Scientist: The target is a DUF5655 domain-containing protein from an unclassified Bacteroidota bacterium, possibly just one domain of it. The site is a mostly helical surface, and the binder is an antibody Fv.

The target sequence is: MIKAYFNNINEVISSFASIIKRFTKTEKTYSIQKGYIKGEIVFNDDSTLSFMELKDISEKQKIKYRYHFMNNENSLIFRYDNAEHYHEISTFPHHKHLTNNIVESLEPELIDIMIEIYKTRYK

The starting design is: VH: EVQLVQSGGGLVKPGGSLRLSCAASGITDEFFVNSWVRQAPGKGLEWVSVIGFAGGTNYADSVKGRFTISRDNSKNTLYLQMNSLRAEDTAVYYCARKIFMRRPGKNEYYWGQGTLVTVSS VL: DIQMTQSPSSLSASVGDRVTITCRASQSDDITFNWYQQKPGKAPKLLIYAADILQSGVPSRFSGSGSETEFTLTISSLHPDDFATYYCQQTNHNGRYTFGQGTKVEIK

Colleague: Every structure and binding outcome here is a computer prediction, not a measurement. Numbering runs sequentially along each chain. Binder residues carry VH or VL, and the rest belong to the target.

At the start, VH F31, VH F53 and VH A54 cover a hydrophobic patch made of target F16, I111, I115 and Y118. Salt bridges join VH K98 to E11, VH R102 to D112, and VL D52 to K3.

Scientist: The first trial is VH F100->T, in CDR-H3. Does it make the binder bind better?

Colleague: No, it is predicted to bind worse. The phenylalanine rests against target E11, V12 and I111. Threonine may give up that packing without gaining anything in return, but the variant can't be placed reliably on the target, so the cause is uncertain.

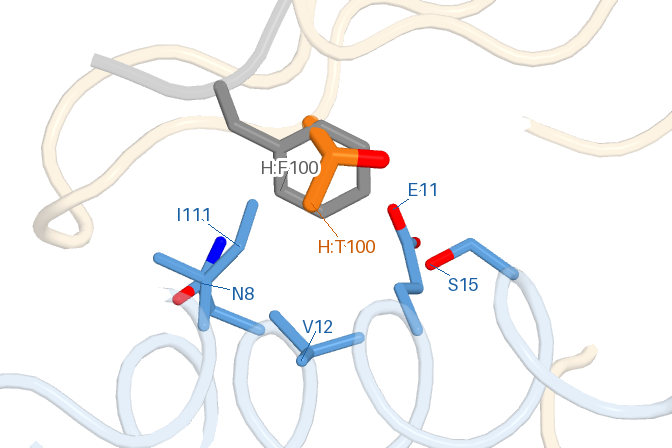
Close-up of VH F100->T, with the old side chain gray, the new one orange, and target N8, E11, V12, S15 and I111 blue. Here and below, any dashes link polar atoms that lie close in one sampled model; only those that persist from model to model count as bonds in the text.

Scientist: Would you expect VH F100->N to help the binder engage the target?

Colleague: Yes, it is predicted to help, and it becomes the current lead. Asparagine gives up the ring's contacts and only grazes target N8. Next door, however, VH M101 gains a backbone hydrogen bond to N8 and settles against E11 and V12. Asparagine tolerates backbone shapes that beta-branched threonine disfavors, so it may let the loop bring this neighbor into play.

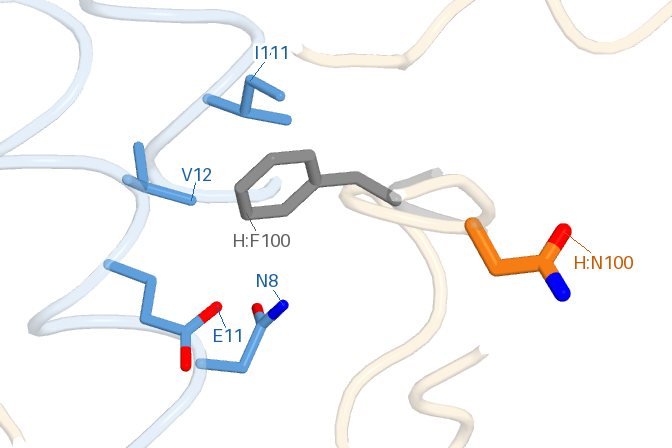
Close-up of VH F100->N with target N8, E11, V12 and I111.

Scientist: Does binding survive VH P104->G, further along CDR-H3, intact?

Colleague: No, predicted binding weakens. Proline sits against target Y5 and N8, whereas glycine only brushes those residues and E109. VH M101 also loses its packing with E11 and V12, and VH F31 comes away from I111. The proline ring probably both supplies a contact surface and holds the loop in shape.

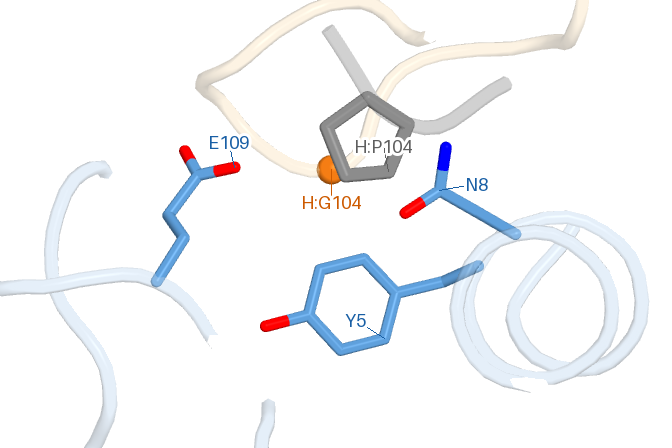
Close-up of VH P104->G with target Y5, N8 and E109.

Scientist: How would you classify binding after VH F31->I in CDR-H1: increased, decreased or unchanged?

Colleague: Essentially unchanged in the prediction, so the current lead stays. Phenylalanine lies on target I111 and I115, while isoleucine finds no lasting contact. VH A54 also loses F16, and VH R102 loses E109. In exchange, VH F53 gains packing against Y118 and a hydrogen bond from its backbone to that of S15. The gains and losses seem to cancel.

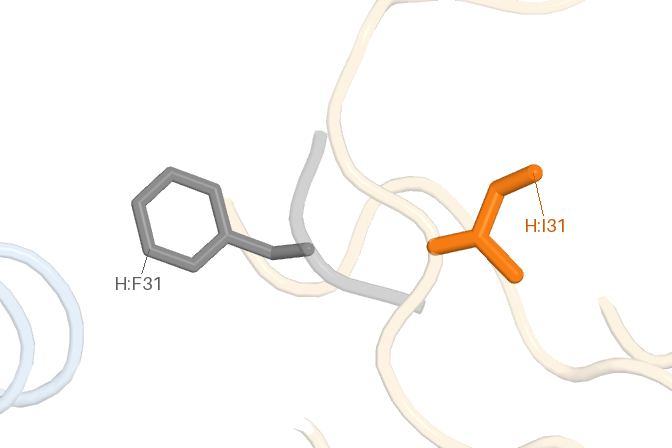
Close-up of VH F31->I, with the old binder laid onto the new pose.

Scientist: True or false: pairing VH G56->L in CDR-H2 with VL I53->T in CDR-L2 would cost some binding.

Colleague: False; predicted binding rises, and both swaps enter the current lead. The glycine hardly reaches target S18, but leucine lies against F16 and Y118, covering more of the hydrophobic patch. On VL, isoleucine's packing with target M1, K3 and A4 shrinks to a light touch of threonine on K3, while VL Y49 gains contact with N7. Burying leucine against aromatic rings is a plausible benefit, but this trial can't separate the two swaps.

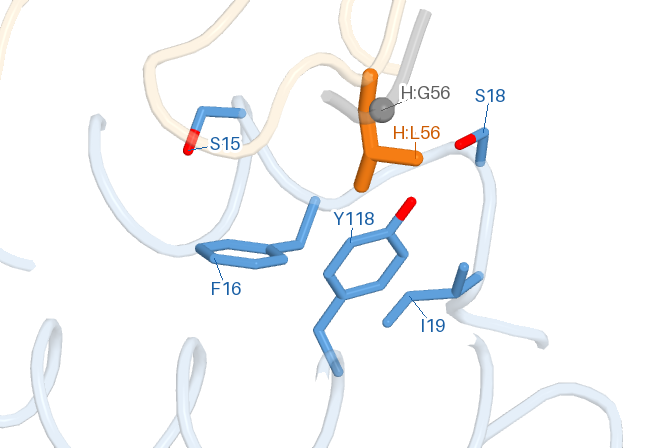
Close-up of VH G56->L with target S15, F16, S18, I19 and Y118.

Scientist: Which better describes VH M101->L in CDR-H3: a stronger binder than the current lead, or a weaker one?

Colleague: A weaker one, as modelled. The backbone hydrogen bond to target N8 remains, but the packing against E11 and V12 goes. VH N107 picks up a hydrogen bond to N8, and VL Y49 loses N7. Both side chains are hydrophobic, so shape is the likely difference: slender, flexible methionine may reach a surface that branched leucine cannot.

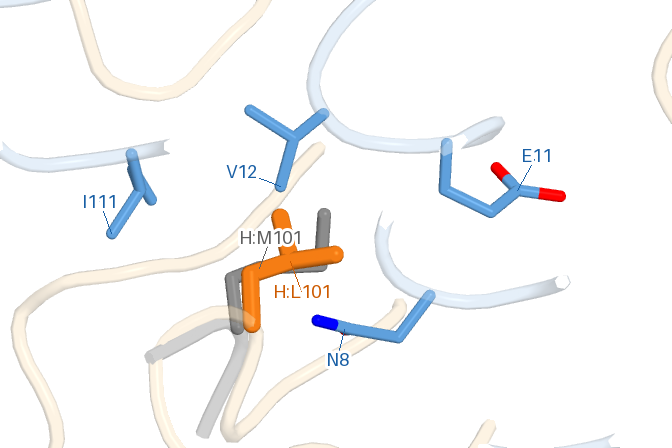
Close-up of VH M101->L with target N8, E11, V12 and I111.

Scientist: Does VH P104->L make it bind better?

Colleague: No, it is expected to bind worse. Leucine leaves the proline's place on target Y5 and N8 and merely skims I57. Target N8 changes partners, losing its hydrogen bond with the VH M101 backbone and gaining others with VH K98 and the VH K106 backbone. Since both a smaller and a larger residue fall short, the constraint that proline puts on the loop probably matters.

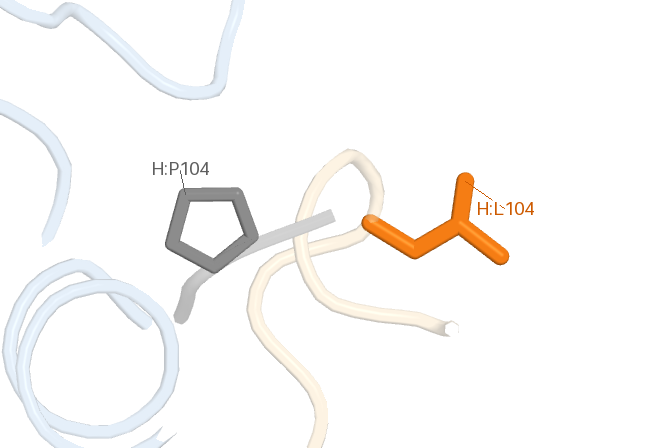
Close-up of VH P104->L, with the old binder laid onto the new pose.

Scientist: Would you expect VH L56->N together with VL H93->F, in CDR-L3, to help engagement?

Colleague: No, the pair is predicted to hinder it. Asparagine keeps contact with target Y118 and hydrogen-bonds to the S15 backbone, but gives up leucine's packing on F16. VL F93 rests on F23 as the histidine does. Elsewhere, VL T32 gains hydrogen bonds to N7 and E11, and VL Y49 loses N7. New hydrogen bonds may not repay lost hydrophobic contact, since polar groups must shed water to form them, though either swap could be responsible.

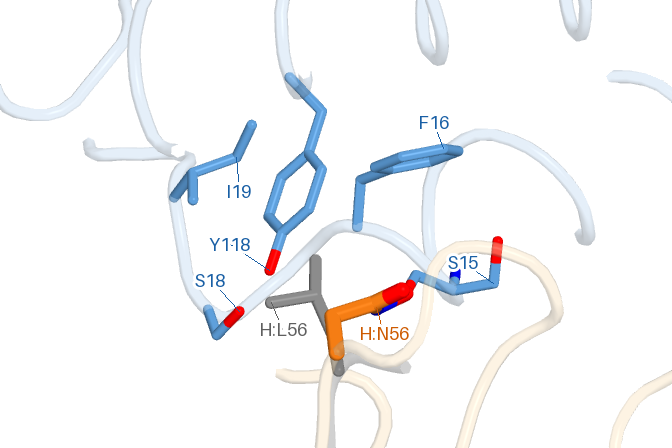
Close-up of VH L56->N with target S15, F16, S18, I19 and Y118.

Scientist: Take VH K98->S in CDR-H3 with VL Y49->S in the framework. Is binding increased, decreased or unchanged?

Colleague: Decreased, and by a large margin in the prediction. In the current lead, the lysine lies along target E11, an opposite charge, and the tyrosine covers A4 and N7. Serine is probably too short for either job. The variant has no dependable pose, however, and the loss can't be divided between the swaps.

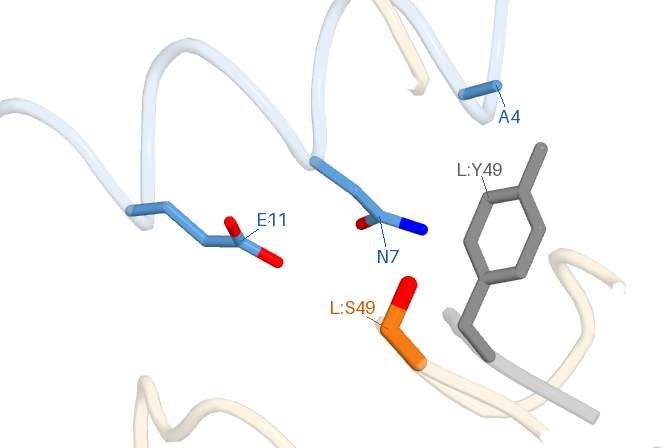
Close-up of VL Y49->S with target A4, N7 and E11.

Scientist: True or false: VL T53->V, in CDR-L2, would cost some binding.

Colleague: False; it gains predicted binding and becomes the current lead. Threonine only grazes target K3, whereas valine packs against it. The two are almost the same shape, with a methyl replacing a hydroxyl. Lysine has a long hydrocarbon stem below its charge, which may explain why a nonpolar neighbor suits it.

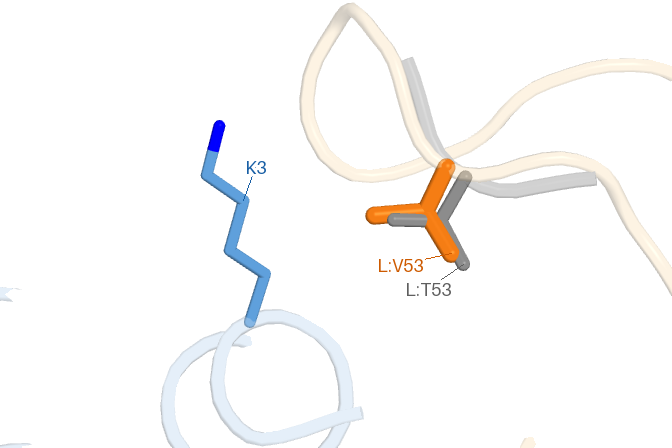
Close-up of VL T53->V with target K3.

Scientist: With VH G52->A in CDR-H2 and VH N107->S in CDR-H3, is it a stronger binder or a weaker one?

Colleague: A far weaker one, as computed. Glycine has no stable target contact, while alanine presses on S15. Serine loses asparagine's faint contacts with N7 and E11. Further off, VH M101 loses V12, and VL I31 loses both its backbone hydrogen bond to N10 and its packing on F23. The added methyl might nudge the binder out of position, or the asparagine might be supporting CDR-H3; the trial doesn't tell these apart.

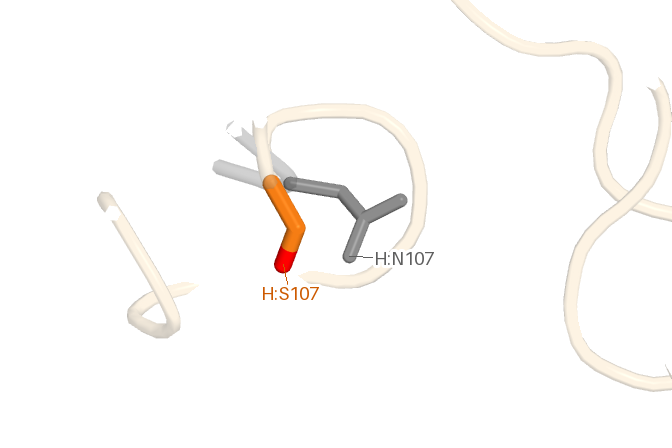
Close-up of VH N107->S, with the old binder laid onto the new pose.

Scientist: Does VL G95->P, in CDR-L3, improve binding?

Colleague: No, predicted binding is much worse. Both residues just brush target S14 and A17, so the local contacts don't explain it. The losses lie elsewhere: VL I31 lets go of N10 and F23, and VL Y49 of N7. Proline can't adopt many of glycine's backbone angles, so it may reshape the loop and shift how VL meets the target.

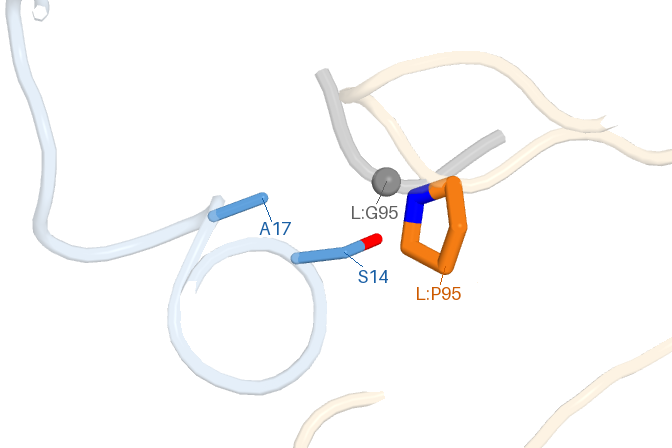
Close-up of VL G95->P with target S14 and A17.

Scientist: Would you expect VH L56->E, in CDR-H2, to help?

Colleague: No, it is predicted to hinder engagement severely. Glutamate still touches target F16, hydrogen-bonds to its backbone and reaches S18, but it lacks leucine's contact with Y118. VH F53 and VH R102 both lose I111, and VH M101 loses V12, although VH N107 gains a hydrogen bond to N8. Placing a charge against this hydrophobic patch probably costs more than the hydrogen bonds return.

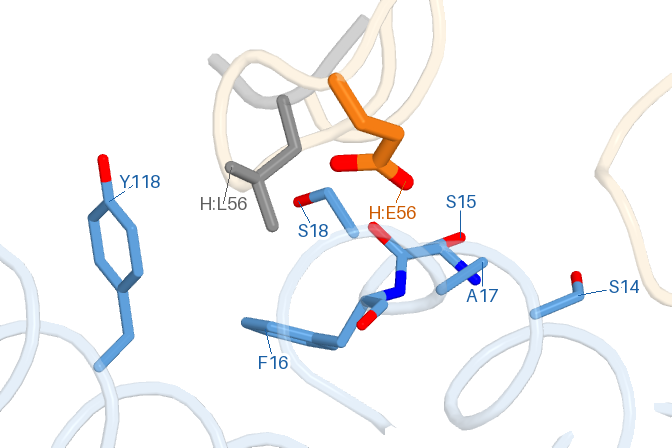
Close-up of VH L56->E with target S14, S15, F16, A17, S18 and Y118.

Scientist: Does binding survive VH K98->R in CDR-H3 plus VL T91->S in CDR-L3?

Colleague: Yes, it is predicted to stay about the same, and the current lead is kept. Arginine reproduces lysine's packing and salt bridge with target E11, and serine skims S14 as threonine does. Each swap preserves the chemistry of its position, which likely explains the tolerance.

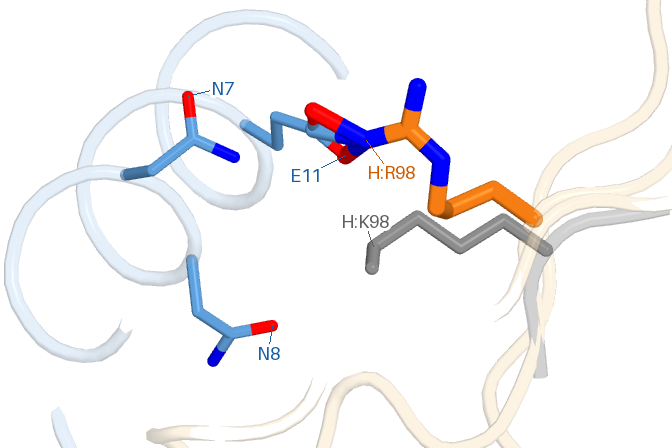
Close-up of VH K98->R with target N7, N8 and E11.

Scientist: And VL V53->I, restoring the starting residue: increased, decreased or unchanged?

Colleague: Roughly unchanged, as modelled, so valine stays. Isoleucine reaches target M1 and A4 as well as K3, and VH L56 gains I19, while VL Y49 loses N7. The wider contact brings no clear benefit, suggesting that nonpolar character matters more here than size.

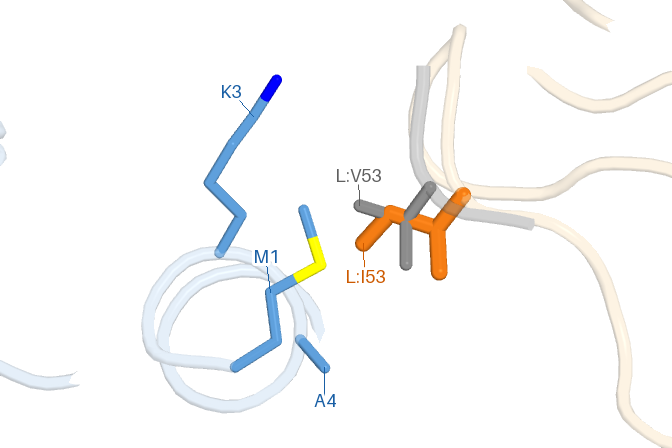
Close-up of VL V53->I with target M1, K3 and A4.

Scientist: Which design is best overall?

Colleague: The one carrying VH F100->N, VH G56->L and VL I53->V, the last reached by way of threonine. It is predicted to bind far better than the start, with moderate confidence in the modelled interface.

Its sequence is: VH: EVQLVQSGGGLVKPGGSLRLSCAASGITDEFFVNSWVRQAPGKGLEWVSVIGFAGLTNYADSVKGRFTISRDNSKNTLYLQMNSLRAEDTAVYYCARKINMRRPGKNEYYWGQGTLVTVSS VL: DIQMTQSPSSLSASVGDRVTITCRASQSDDITFNWYQQKPGKAPKLLIYAADVLQSGVPSRFSGSGSETEFTLTISSLHPDDFATYYCQQTNHNGRYTFGQGTKVEIK

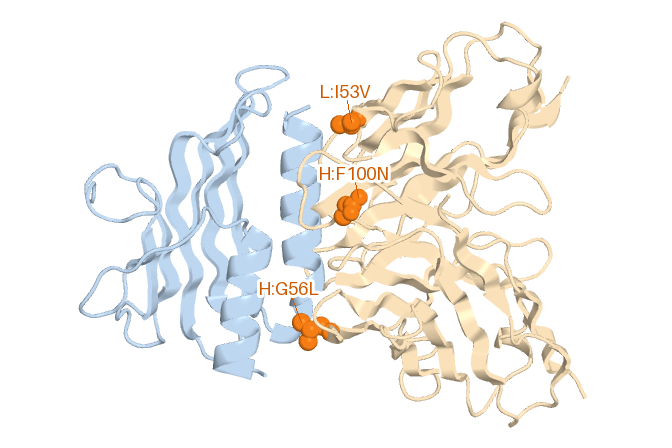
The whole final complex, with the target pale blue, the binder pale orange, and side chains that differ from the start as orange spheres.

Scientist: So what does this target want from a binder?

Colleague: The predictions favor nonpolar cover over target F16, I111, I115 and Y118, supplied by VH F53, VH A54, VH L56 and VH F31, though the last can give way to isoleucine. Along target Y5, N8, E11 and V12, they favor flexible methionine at VH 101 and rigid proline at VH 104, with asparagine at VH 100 apparently helping to position the loop.

Target E11 pairs with either lysine or arginine at VH 98, and K3 suits valine or isoleucine at VL 53. VL Y49 covers A4 and N7, and VL I31 meets N10 and F23. The salt bridges from VH R102 to D112 and VL D52 to K3 remain, though no trial swaps those residues.

The predictions argue against negative charge at VH 56, threonine at VH 100, leucine at VH 101, glycine or leucine at VH 104, and proline at VL 95. They also disfavor shrinking VH K98 and VL Y49 together, pairing VH A52 with VH S107, and pairing VH N56 with VL F93. Overall, they favor preserving hydrophobic packing and loop shape over adding hydrogen bonds at their expense.